# A minibinder for egg-white cystatin: the interface, substitution by substitution

The binder covers a surface of egg-white cystatin made mostly of loops, together with a few strand residues and part of a helix. Exposed valine, leucine, methionine, proline and tryptophan side chains lie among several arginines. The binder is a helical protein of 90 residues.

Target sequence: MSFGWGLALFCYLSLWDLARTSNVLYLEKPNSTTRPGFPRPMNTNDPGVRRAARFGVYRYNNSSNDIFLFKESCITKAMVQVVRGLKYMLNVEIGRTVCDKRGHSNLDSCDFQKKKKLQQMFRCYFEVWTVPWLQRVQVLLALCH

Starting binder sequence: DDYDDLFNDDDPDSLSFEELMMVFGKEMMKHEEKARKKGKASKKDFVKALKKKLTKKQFKKFYKQIKYFSGKEYESEEEAIIDLYEYMQQ

The predicted pose of the binder on its target:
């Protein structure tokens, strides 16, 4: 519980501090002169939605100090916007798995922890921008608590 | 409801929205390269090329998805495809 809050709060404050001290907000975002599409609901089972959620999970695991890998357990809400690619805006629950973070495990084969003492869940918001025809993926935002 | 029509995967040969966007983007890149080499390329030719890459059912689904995301009405399927193309070039 506290690890998720600490990481999310720290990342949020870091981004906020960066915005206060420089003109660069949210790093090198795509050009804002494009016509914004409307974000629209998407089925949480949509293959693109599930793939985007997994990239958010990879981002979380890369910054986590946990012994075990986390994995998406439920995508509770998905919005998609066409913005020179596809921007996914996702509410995702992630849970601790039995897979060691230092292993070379495929997350698809990682079961969730079953012992209550080892169980941990976080509620995350991910923003993921993809350009499939250029094979580009960028996690714009990952906030977990 | 309208959402199920737009994104239903019941057909095993259907393409997801992301896959349709990939086909679109790849054809867009081919069209841009042709324009660069020949100095000119018709957007109507782009639409024709895209239609050849998709089944009639896939193309009709993609057209409805473009309307969903743009929030616009179009007089033709061609108009919608060209609008997306021009949007992606900005």
């Amino acid at each position: 519980m506290s690890f998720g809050w600490g990481l999310a709060l720290f990342c949020y404050l870091s981004l906020w501090d960066l915005a206060r001290t420089s003109n660069v907000l949210y790093l090198e975002k795509p050009n804002s002169t494009t016509r914004p599409g409307f974000p629209r609901p998407m089925n949480t089972n949509d293959p693109g939605v599930r793939r985007a959620a997994r990239f958010g999970v990879y981002r979380y695991n890369n910054s986590s100090n946990d012994i075990f890998l986390f994995k998406e357990s439920c995508i509770t809400k998905a919005m998609v916007q066409v913005v020179r690619g596809l921007k996914y805006m996702l509410n995702v629950e992630i849970g601790r798995t039995v897979c060691d973070k230092r292993g070379h495990s495929n997350l698809d084969s990682c079961d969730f922890q079953k012992k209550k003492k080892l169980q941990q869940m976080f509620r995350c918001y991910f923003e993921v921008w993809t350009v499939p025809w250029l094979q580009r993926v960028q996690v714009l935002l990952a906030l977990c608590h | 409801d309208d959402y199920d029509d737009l994104f239903n995967d019941d057909d095993p040969d259907s393409l997801s929205f992301e896959e349709l966007m990939m086909v679109f983007g790849k054809e867009m890149m081919k069209h841009e390269e042709k324009a660069r080499k020949k100095g000119k390329a018709s957007k109507k030719d782009f639409v024709k090329a895209l239609k050849k890459k998709l089944t009639k059912k896939q193309f009709k689904k993609f057209y409805k998805q473009i309307k969903y995301f743009s929030g616009k009405e179009y007089e033709s399927e061609e108009e919608a495809i060209i609008d997306l193309y021009e949007y992606m070039q900005q």

All structures here are predicted, and every effect on binding is a computational judgment of the modelled interface rather than a measurement. Each variant is compared with the parent sequence, meaning the best design up to that point. Residues belong to the binder unless identified as the target's.

## Y3→F and F69→L

Y3, in helix 1, lies against target M42 and N43 and hydrogen-bonds to the latter's backbone. F69, in helix 4, contacts target R40, V80 and V82. With both substitutions, computed binding goes down.

F3 keeps the packing but lacks the hydroxyl for the hydrogen bond, although D4 now bonds to target N43. L69 loses both valines, while F17 leaves target V82 and Y87 leaves target V83. Poorer coverage of the valines is a plausible cause, but neither substitution is tested alone.

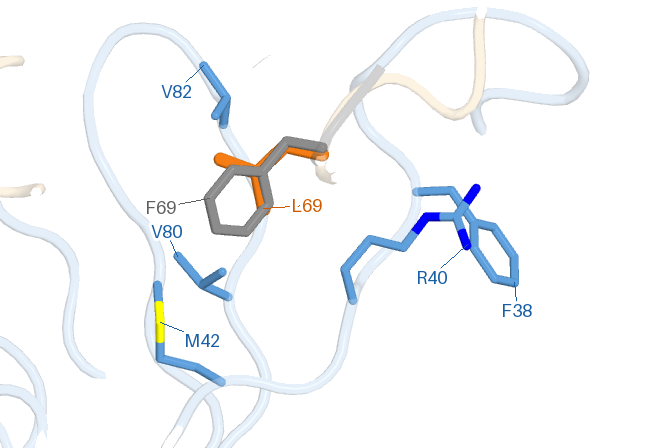
F69→L beside target R40, V80 and V82, with the old side chain in gray, the new one in orange and target residues in blue. Each close-up shows one of several predicted models, with close polar atoms joined by dashes; a bond that most other predictions lack is treated as absent in the text.

## M21→F and Q90→W

M21, in helix 2, rests on target L86 and W133, and the terminal Q90 hydrogen-bonds through its backbone to target R84. Computed binding goes down for this pair.

F21 exchanges target W133 for target V82, which F17 stops touching. W90 only grazes the target, and the salt bridge from D83 to target R35 disappears. A rigid ring may fit position 21 less well than flexible methionine, though the lost terminal bond could also matter.

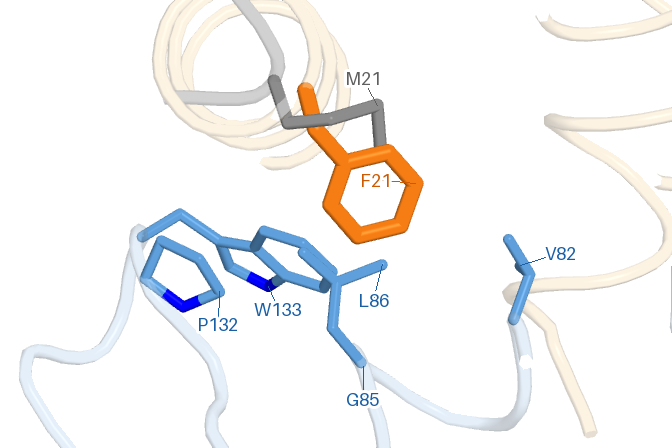
M21→F with target V82, L86 and W133.

## M29→T and Q90→D

M29, further along helix 2, touches target W133 and L134, while Q90 makes its backbone bond to target R84. Computed binding stays about the same, and the parent sequence is kept.

T29 only brushes target W133. D90 preserves the backbone bond, which needs no particular side chain. D83 again loses its salt bridge to target R35, suggesting that neither this bridge nor the full M29 contact is essential.

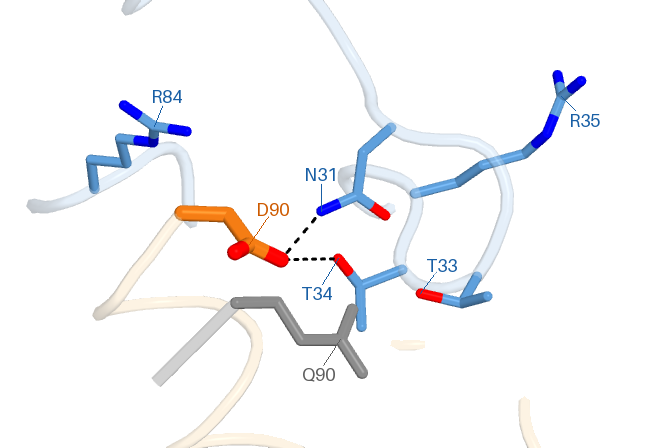
Q90→D near target T34, R35 and R84.

## F17→A and D83→N

F17, in helix 2, covers target V82 and L86, and D83, in helix 5, pairs with target R35. In this variant, computed binding goes down.

Neither new residue holds a lasting contact. Elsewhere, F69 reaches target M42 and Y87 bonds to the backbone of target G37. Since the previous variant tolerates losing the salt bridge, the missing phenyl ring is the likelier explanation, although it is not isolated.

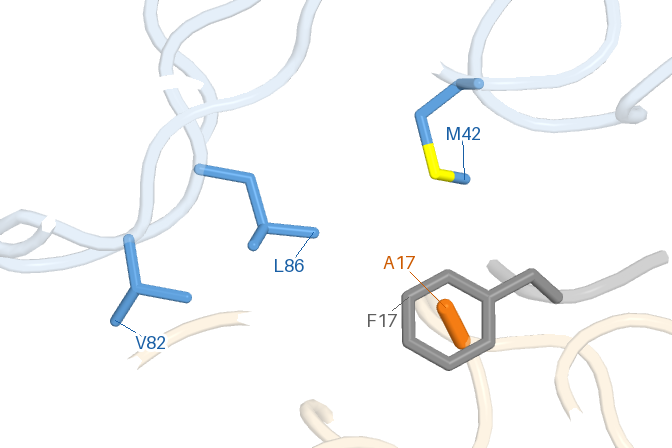
F17→A with target M42, V82 and L86.

## Y3→Q and Y68→H

Y3 sits on target M42 and N43. Y68, in helix 4, lies along target R40, bonds to it through its own backbone, and also hydrogen-bonds to the backbone of target P41. Computed binding goes down sharply.

Q3 makes no stable contact, and Y87 leaves target V83. H68 still holds target R40 but loses the bond to target P41, probably because it is too short. Removing both tyrosines may leave this target loop poorly anchored.

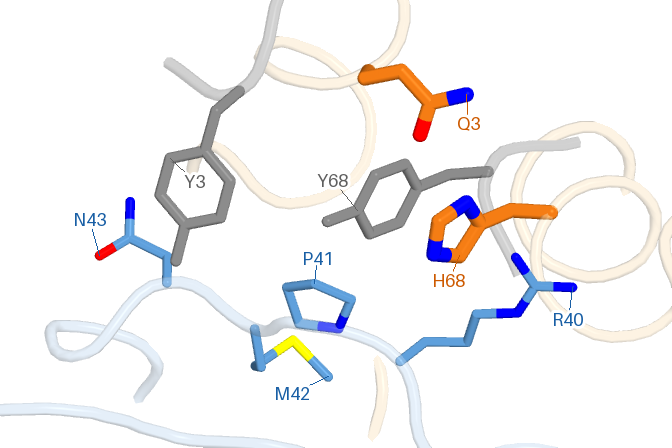
Y68→H and Y3→Q along target R40, P41, M42 and N43.

## E18→A and Q89→M

E18, in helix 2, forms a salt bridge with target R51 and touches target G48, L86 and P132. Q89, in helix 5, scarcely reaches target R84. Computed binding is essentially unchanged, so neither substitution is carried forward.

A18 has only glancing contacts and M89 no persistent ones. F69 gains target M42, and Y87 bonds to the backbone of target G37. Either these gains compensate, or the glutamate's salt bridge contributes little overall.

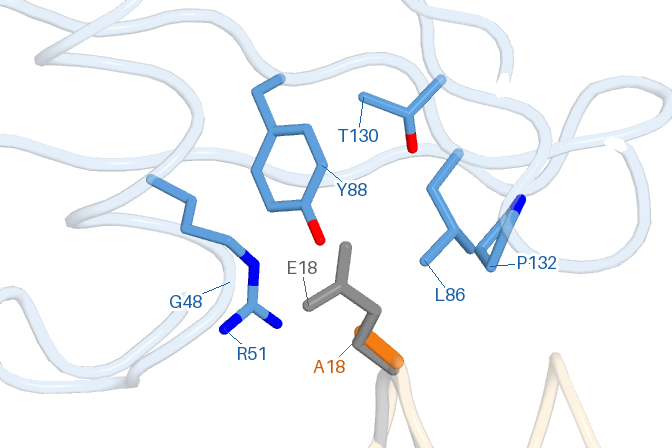
E18→A facing target G48, R51, L86 and P132.

## M28→L and Y68→Q

M28, in helix 2, leans on target W133, while Y68 engages target R40 and P41. Here computed binding goes down steeply.

The binder can no longer be placed reliably on the target, so contacts cannot explain the result. This variant and the earlier histidine variant both remove Y68, which suggests that the tyrosine matters without ruling out a cost from L28.

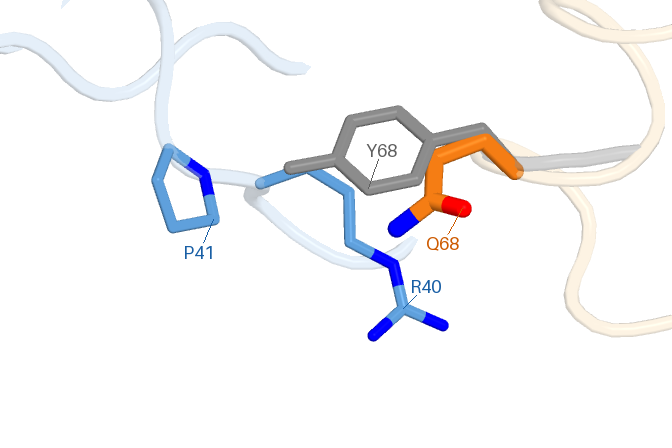
Y68→Q near target R40 and P41, with the variant superimposed on the parent's pose.

## F69→Y and L84→M

F69 sits against target R40, V80 and V82, and L84, in helix 5, only skims target V82. Computed binding goes down by a large margin.

Y69 keeps the same partners, and both M84 and M88 now press on target V82. However, Y87 loses its bond to that valine's backbone and its contact with target V83, and M28 leaves target W133. The added hydroxyl may be awkward beside nonpolar side chains, or the new packing may displace Y87.

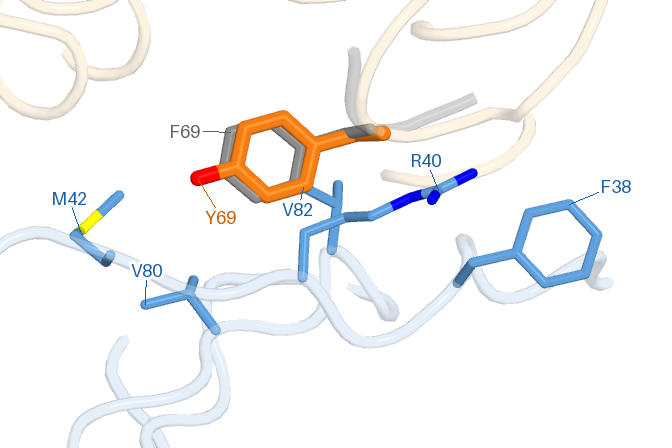
F69→Y among target R40, M42, V80 and V82.

## F69→Y and K72→S

The same substitution of F69, over target R40, V80 and V82, now comes with one at K72, a loop residue whose positive charge lies near target R35. Computed binding goes down.

S72 removes the like-charge pairing. Y69 keeps its packing, adds target M42 and forms a main-chain hydrogen bond with target F38, but Y3 stops packing against target M42 and N43. The tyrosine shared by this variant and the previous one is the natural suspect, even though its own contacts look favorable.

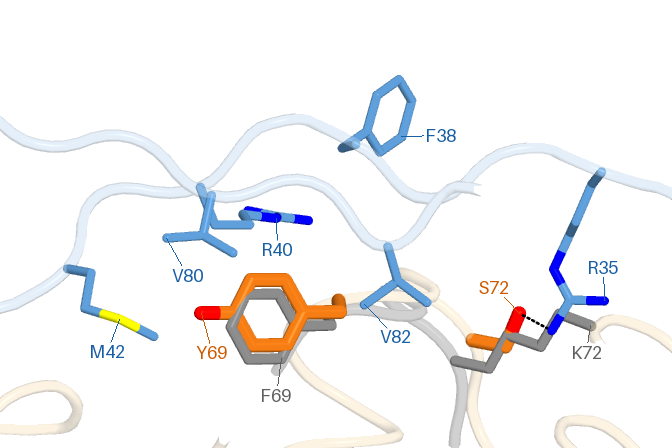
F69→Y and K72→S with target R35, F38, R40, M42 and V82.

## F69→I and Y87→F

F69 contacts target R40, V80 and V82. Y87, in helix 5, touches target T34, R35, V82 and V83 and hydrogen-bonds to the backbones of target R35 and V82. With these substitutions, computed binding goes far down.

I69 misses target V80. F87 lies against target R35, P36 and V82 without the hydrogen bonds, and K72 and D83 no longer interact with target R35. The tyrosine hydroxyl probably helps tie separate target segments to the binder, but its loss cannot be separated from the change at position 69.

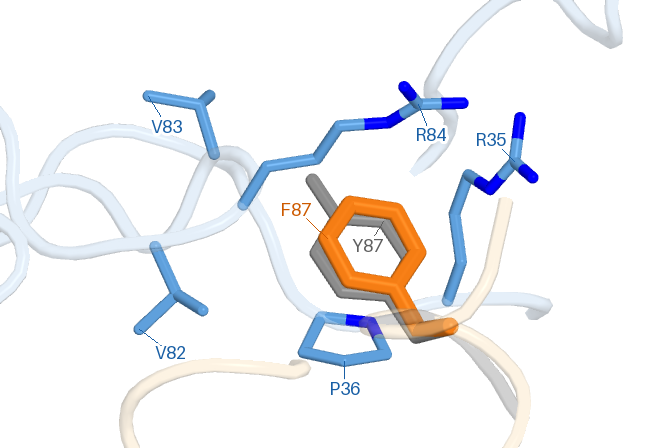
Y87→F near target R35, P36, V82 and V83, with the parent binder superimposed on the new pose.

## M21→E and Y68→Q

M21 covers target L86 and W133, and Y68 holds target R40 and P41. Computed binding goes down heavily.

The prediction yields no dependable arrangement of the complex, leaving only chemical inference. A carboxylate would be costly to bury against leucine and tryptophan, and both variants containing Q68 lose a well-defined pose.

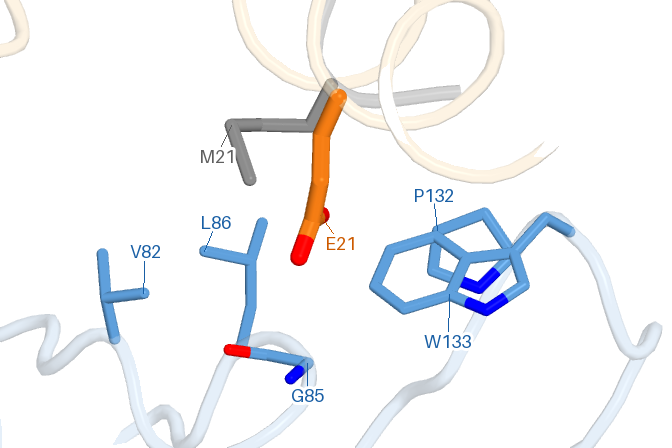
M21→E beside target V82, L86 and W133.

## M22→E and K38→N

Both positions are in helix 2, where M22 touches target P132 and K38 has no regular contact with the target. Computed binding goes up, and this variant becomes the parent sequence.

E22 keeps target P132, adds packing against target W133 and hydrogen-bonds to target Q135. N38 stays off the interface. Glutamate plausibly suits this site because its methylene groups can lie against the rings while its carboxylate meets an amide. An indirect contribution from N38 remains possible.

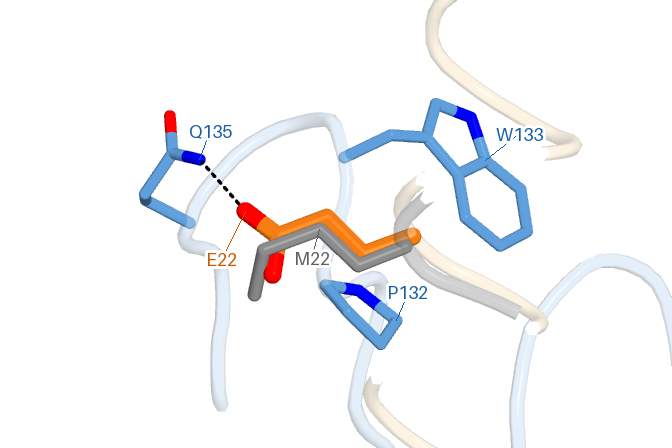
M22→E with target P132, W133 and Q135.

## F69→Y and M88→I

In the new parent sequence, F69 still contacts target R40, V80 and V82, and M88, in helix 5, spans target R84 and W133. Computed binding goes down markedly.

The shorter, branched I88 retains only target W133. Y69 keeps its packing and again bonds to the main chain of target F38. F17 gains target M42, but Y3 loses its hold on target M42 and N43. Tyrosine at position 69 has now fared poorly with each partner substitution, suggesting that its hydroxyl disturbs how the binder seats.

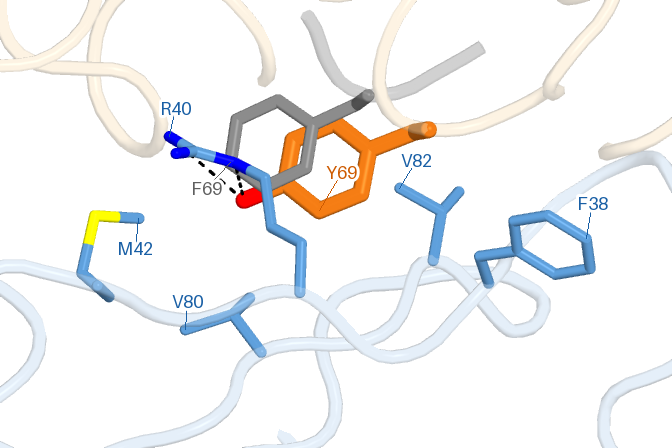
F69→Y against target F38, R40, V80 and V82.

## Y3→R and Y68→W

Y3 contacts target M42 and N43, and Y68 contacts target R40 and P41, each with a hydrogen bond to the target backbone. When both are replaced, computed binding goes down.

R3 shifts to target P41. W68 keeps target R40 but loses the bond to target P41. D4 bonds to target N43 and S70 meets target P36, while D9 approaches the like charge of target D46 and M88 leaves target R84. A large ring may preserve part of the role of Y68, though so many shifts obscure the cause.

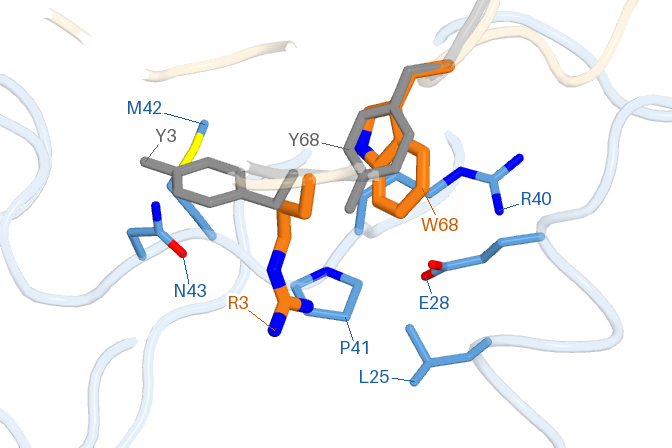
Y3→R and Y68→W near target R40, P41, M42 and N43, with the parent binder superimposed on the new pose.

## Y3→F and Y68→R

These substitutions replace the same tyrosines, Y3 on target M42 and N43 and Y68 on target R40 and P41. Computed binding goes down a long way.

F3 moves onto target R40 and P41, and Y87 leaves target V83. R68 keeps its backbone bond to target R40 but puts a positive charge beside it, losing both the packing and the bond to target P41. Repulsion probably adds to the cost of removing the tyrosines.

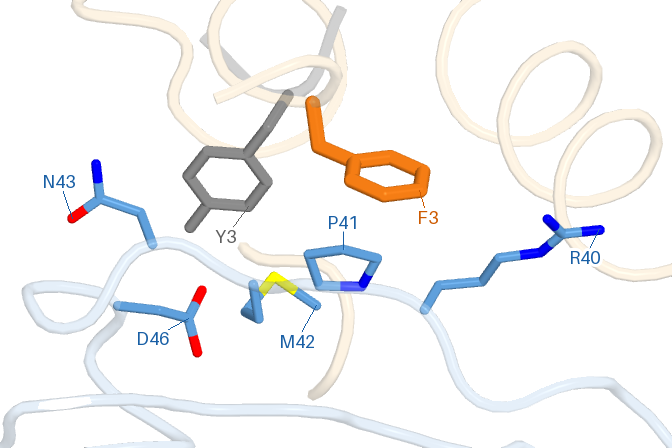
Y3→F with target R40, P41, M42 and N43.

## G25→V and Q90→R

G25, in helix 2, lies just within reach of target W133. In this parent sequence, Q90 hydrogen-bonds to target T33, touches target T34 and keeps its backbone bond to target R84. Computed binding goes down severely.

No trustworthy pose emerges, so the cause is uncertain. Valine may fill space that the target's tryptophan needs, or R90 may be repelled by the target's nearby arginines.

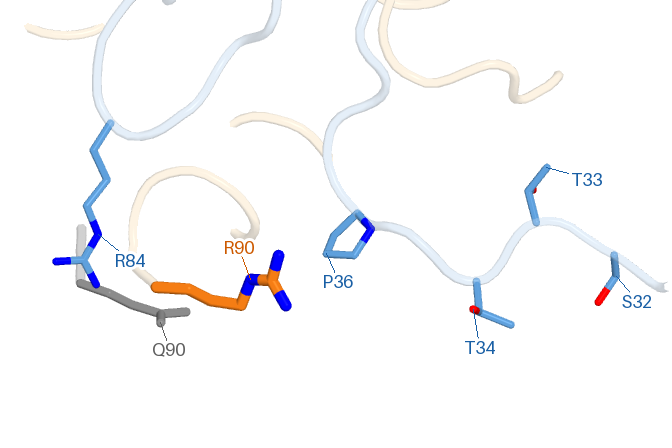
Q90→R near target T33, T34 and R84.

## E18→D and I66→T

E18 pairs with target R51 and touches target L86 and P132, whereas I66, in helix 4, has no consistent target contact. Computed binding goes up, and both substitutions are kept.

D18 retains the salt bridge and now rests on target G48, while T66 remains off the interface. Target R51 also gains a hydrogen bond from S16 and a salt bridge from E19. Y87 bonds to the backbone of target P36 and leaves target V83. Because alanine is tolerated at position 18, any benefit from aspartate may come from its shorter reach letting neighbors gather around the arginine. T66 could also contribute indirectly.

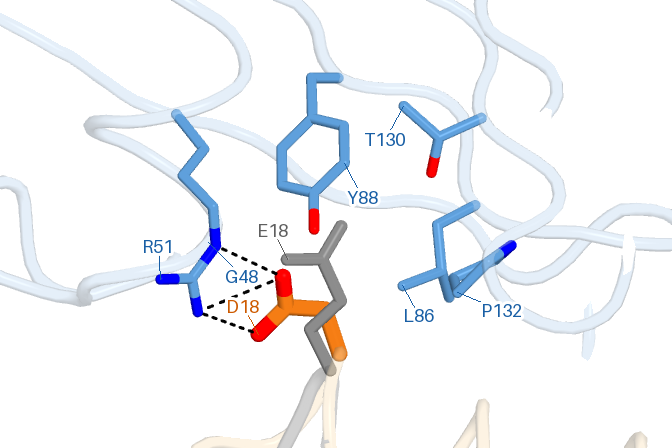
E18→D facing target G48, R51, L86 and P132.

## The design with E18→D, M22→E, K38→N and I66→T

The best design carries these four substitutions. Its computed binding is higher than that of the starting design, and its interface is predicted with confidence.

Final binder sequence: DDYDDLFNDDDPDSLSFDELMEVFGKEMMKHEEKARKNGKASKKDFVKALKKKLTKKQFKKFYKQTKYFSGKEYESEEEAIIDLYEYMQQ

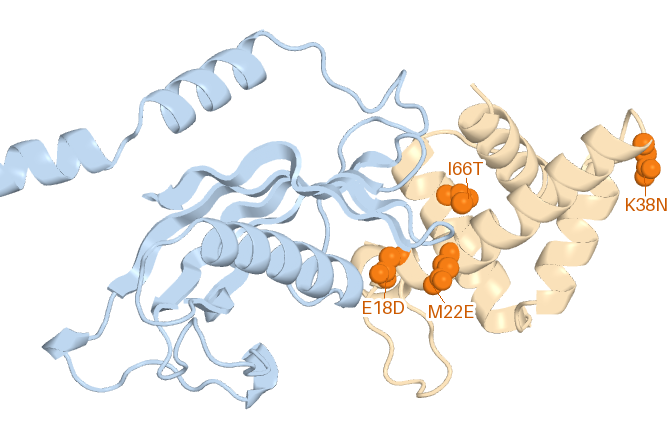
The whole final complex, with the target in pale blue, the binder in pale orange and the side chains that differ from the start as orange spheres.

## What this target wants from a binder

The predictions favor a nonpolar center, with F17, M21 and F69 covering target M42, V80, V82 and L86. Methionines at positions 21, 28, 29 and 88 surround target W133, though position 29 tolerates threonine. Tyrosine is favored at positions 68 and 87, where it combines ring packing with hydrogen bonds to the target backbone. Y3 is less certain: every variant replacing it fares worse, yet it is not among the final design's contacts.

Around that center, the predictions favor acidic side chains with specific partners: E22 beside target Q135, and D18 and E19 joining S16 around target R51. The salt bridge from D83 to target R35 appears dispensable.

The predictions argue most consistently against replacing Y68 or F69, even with close relatives. They also discourage shrinking F17, removing the hydroxyl of Y87, placing a ring or negative charge at position 21, branching position 88, and combining a larger residue at 25 with arginine at 90. Every substitution is made as part of a pair, so these preferences for individual positions remain inferences.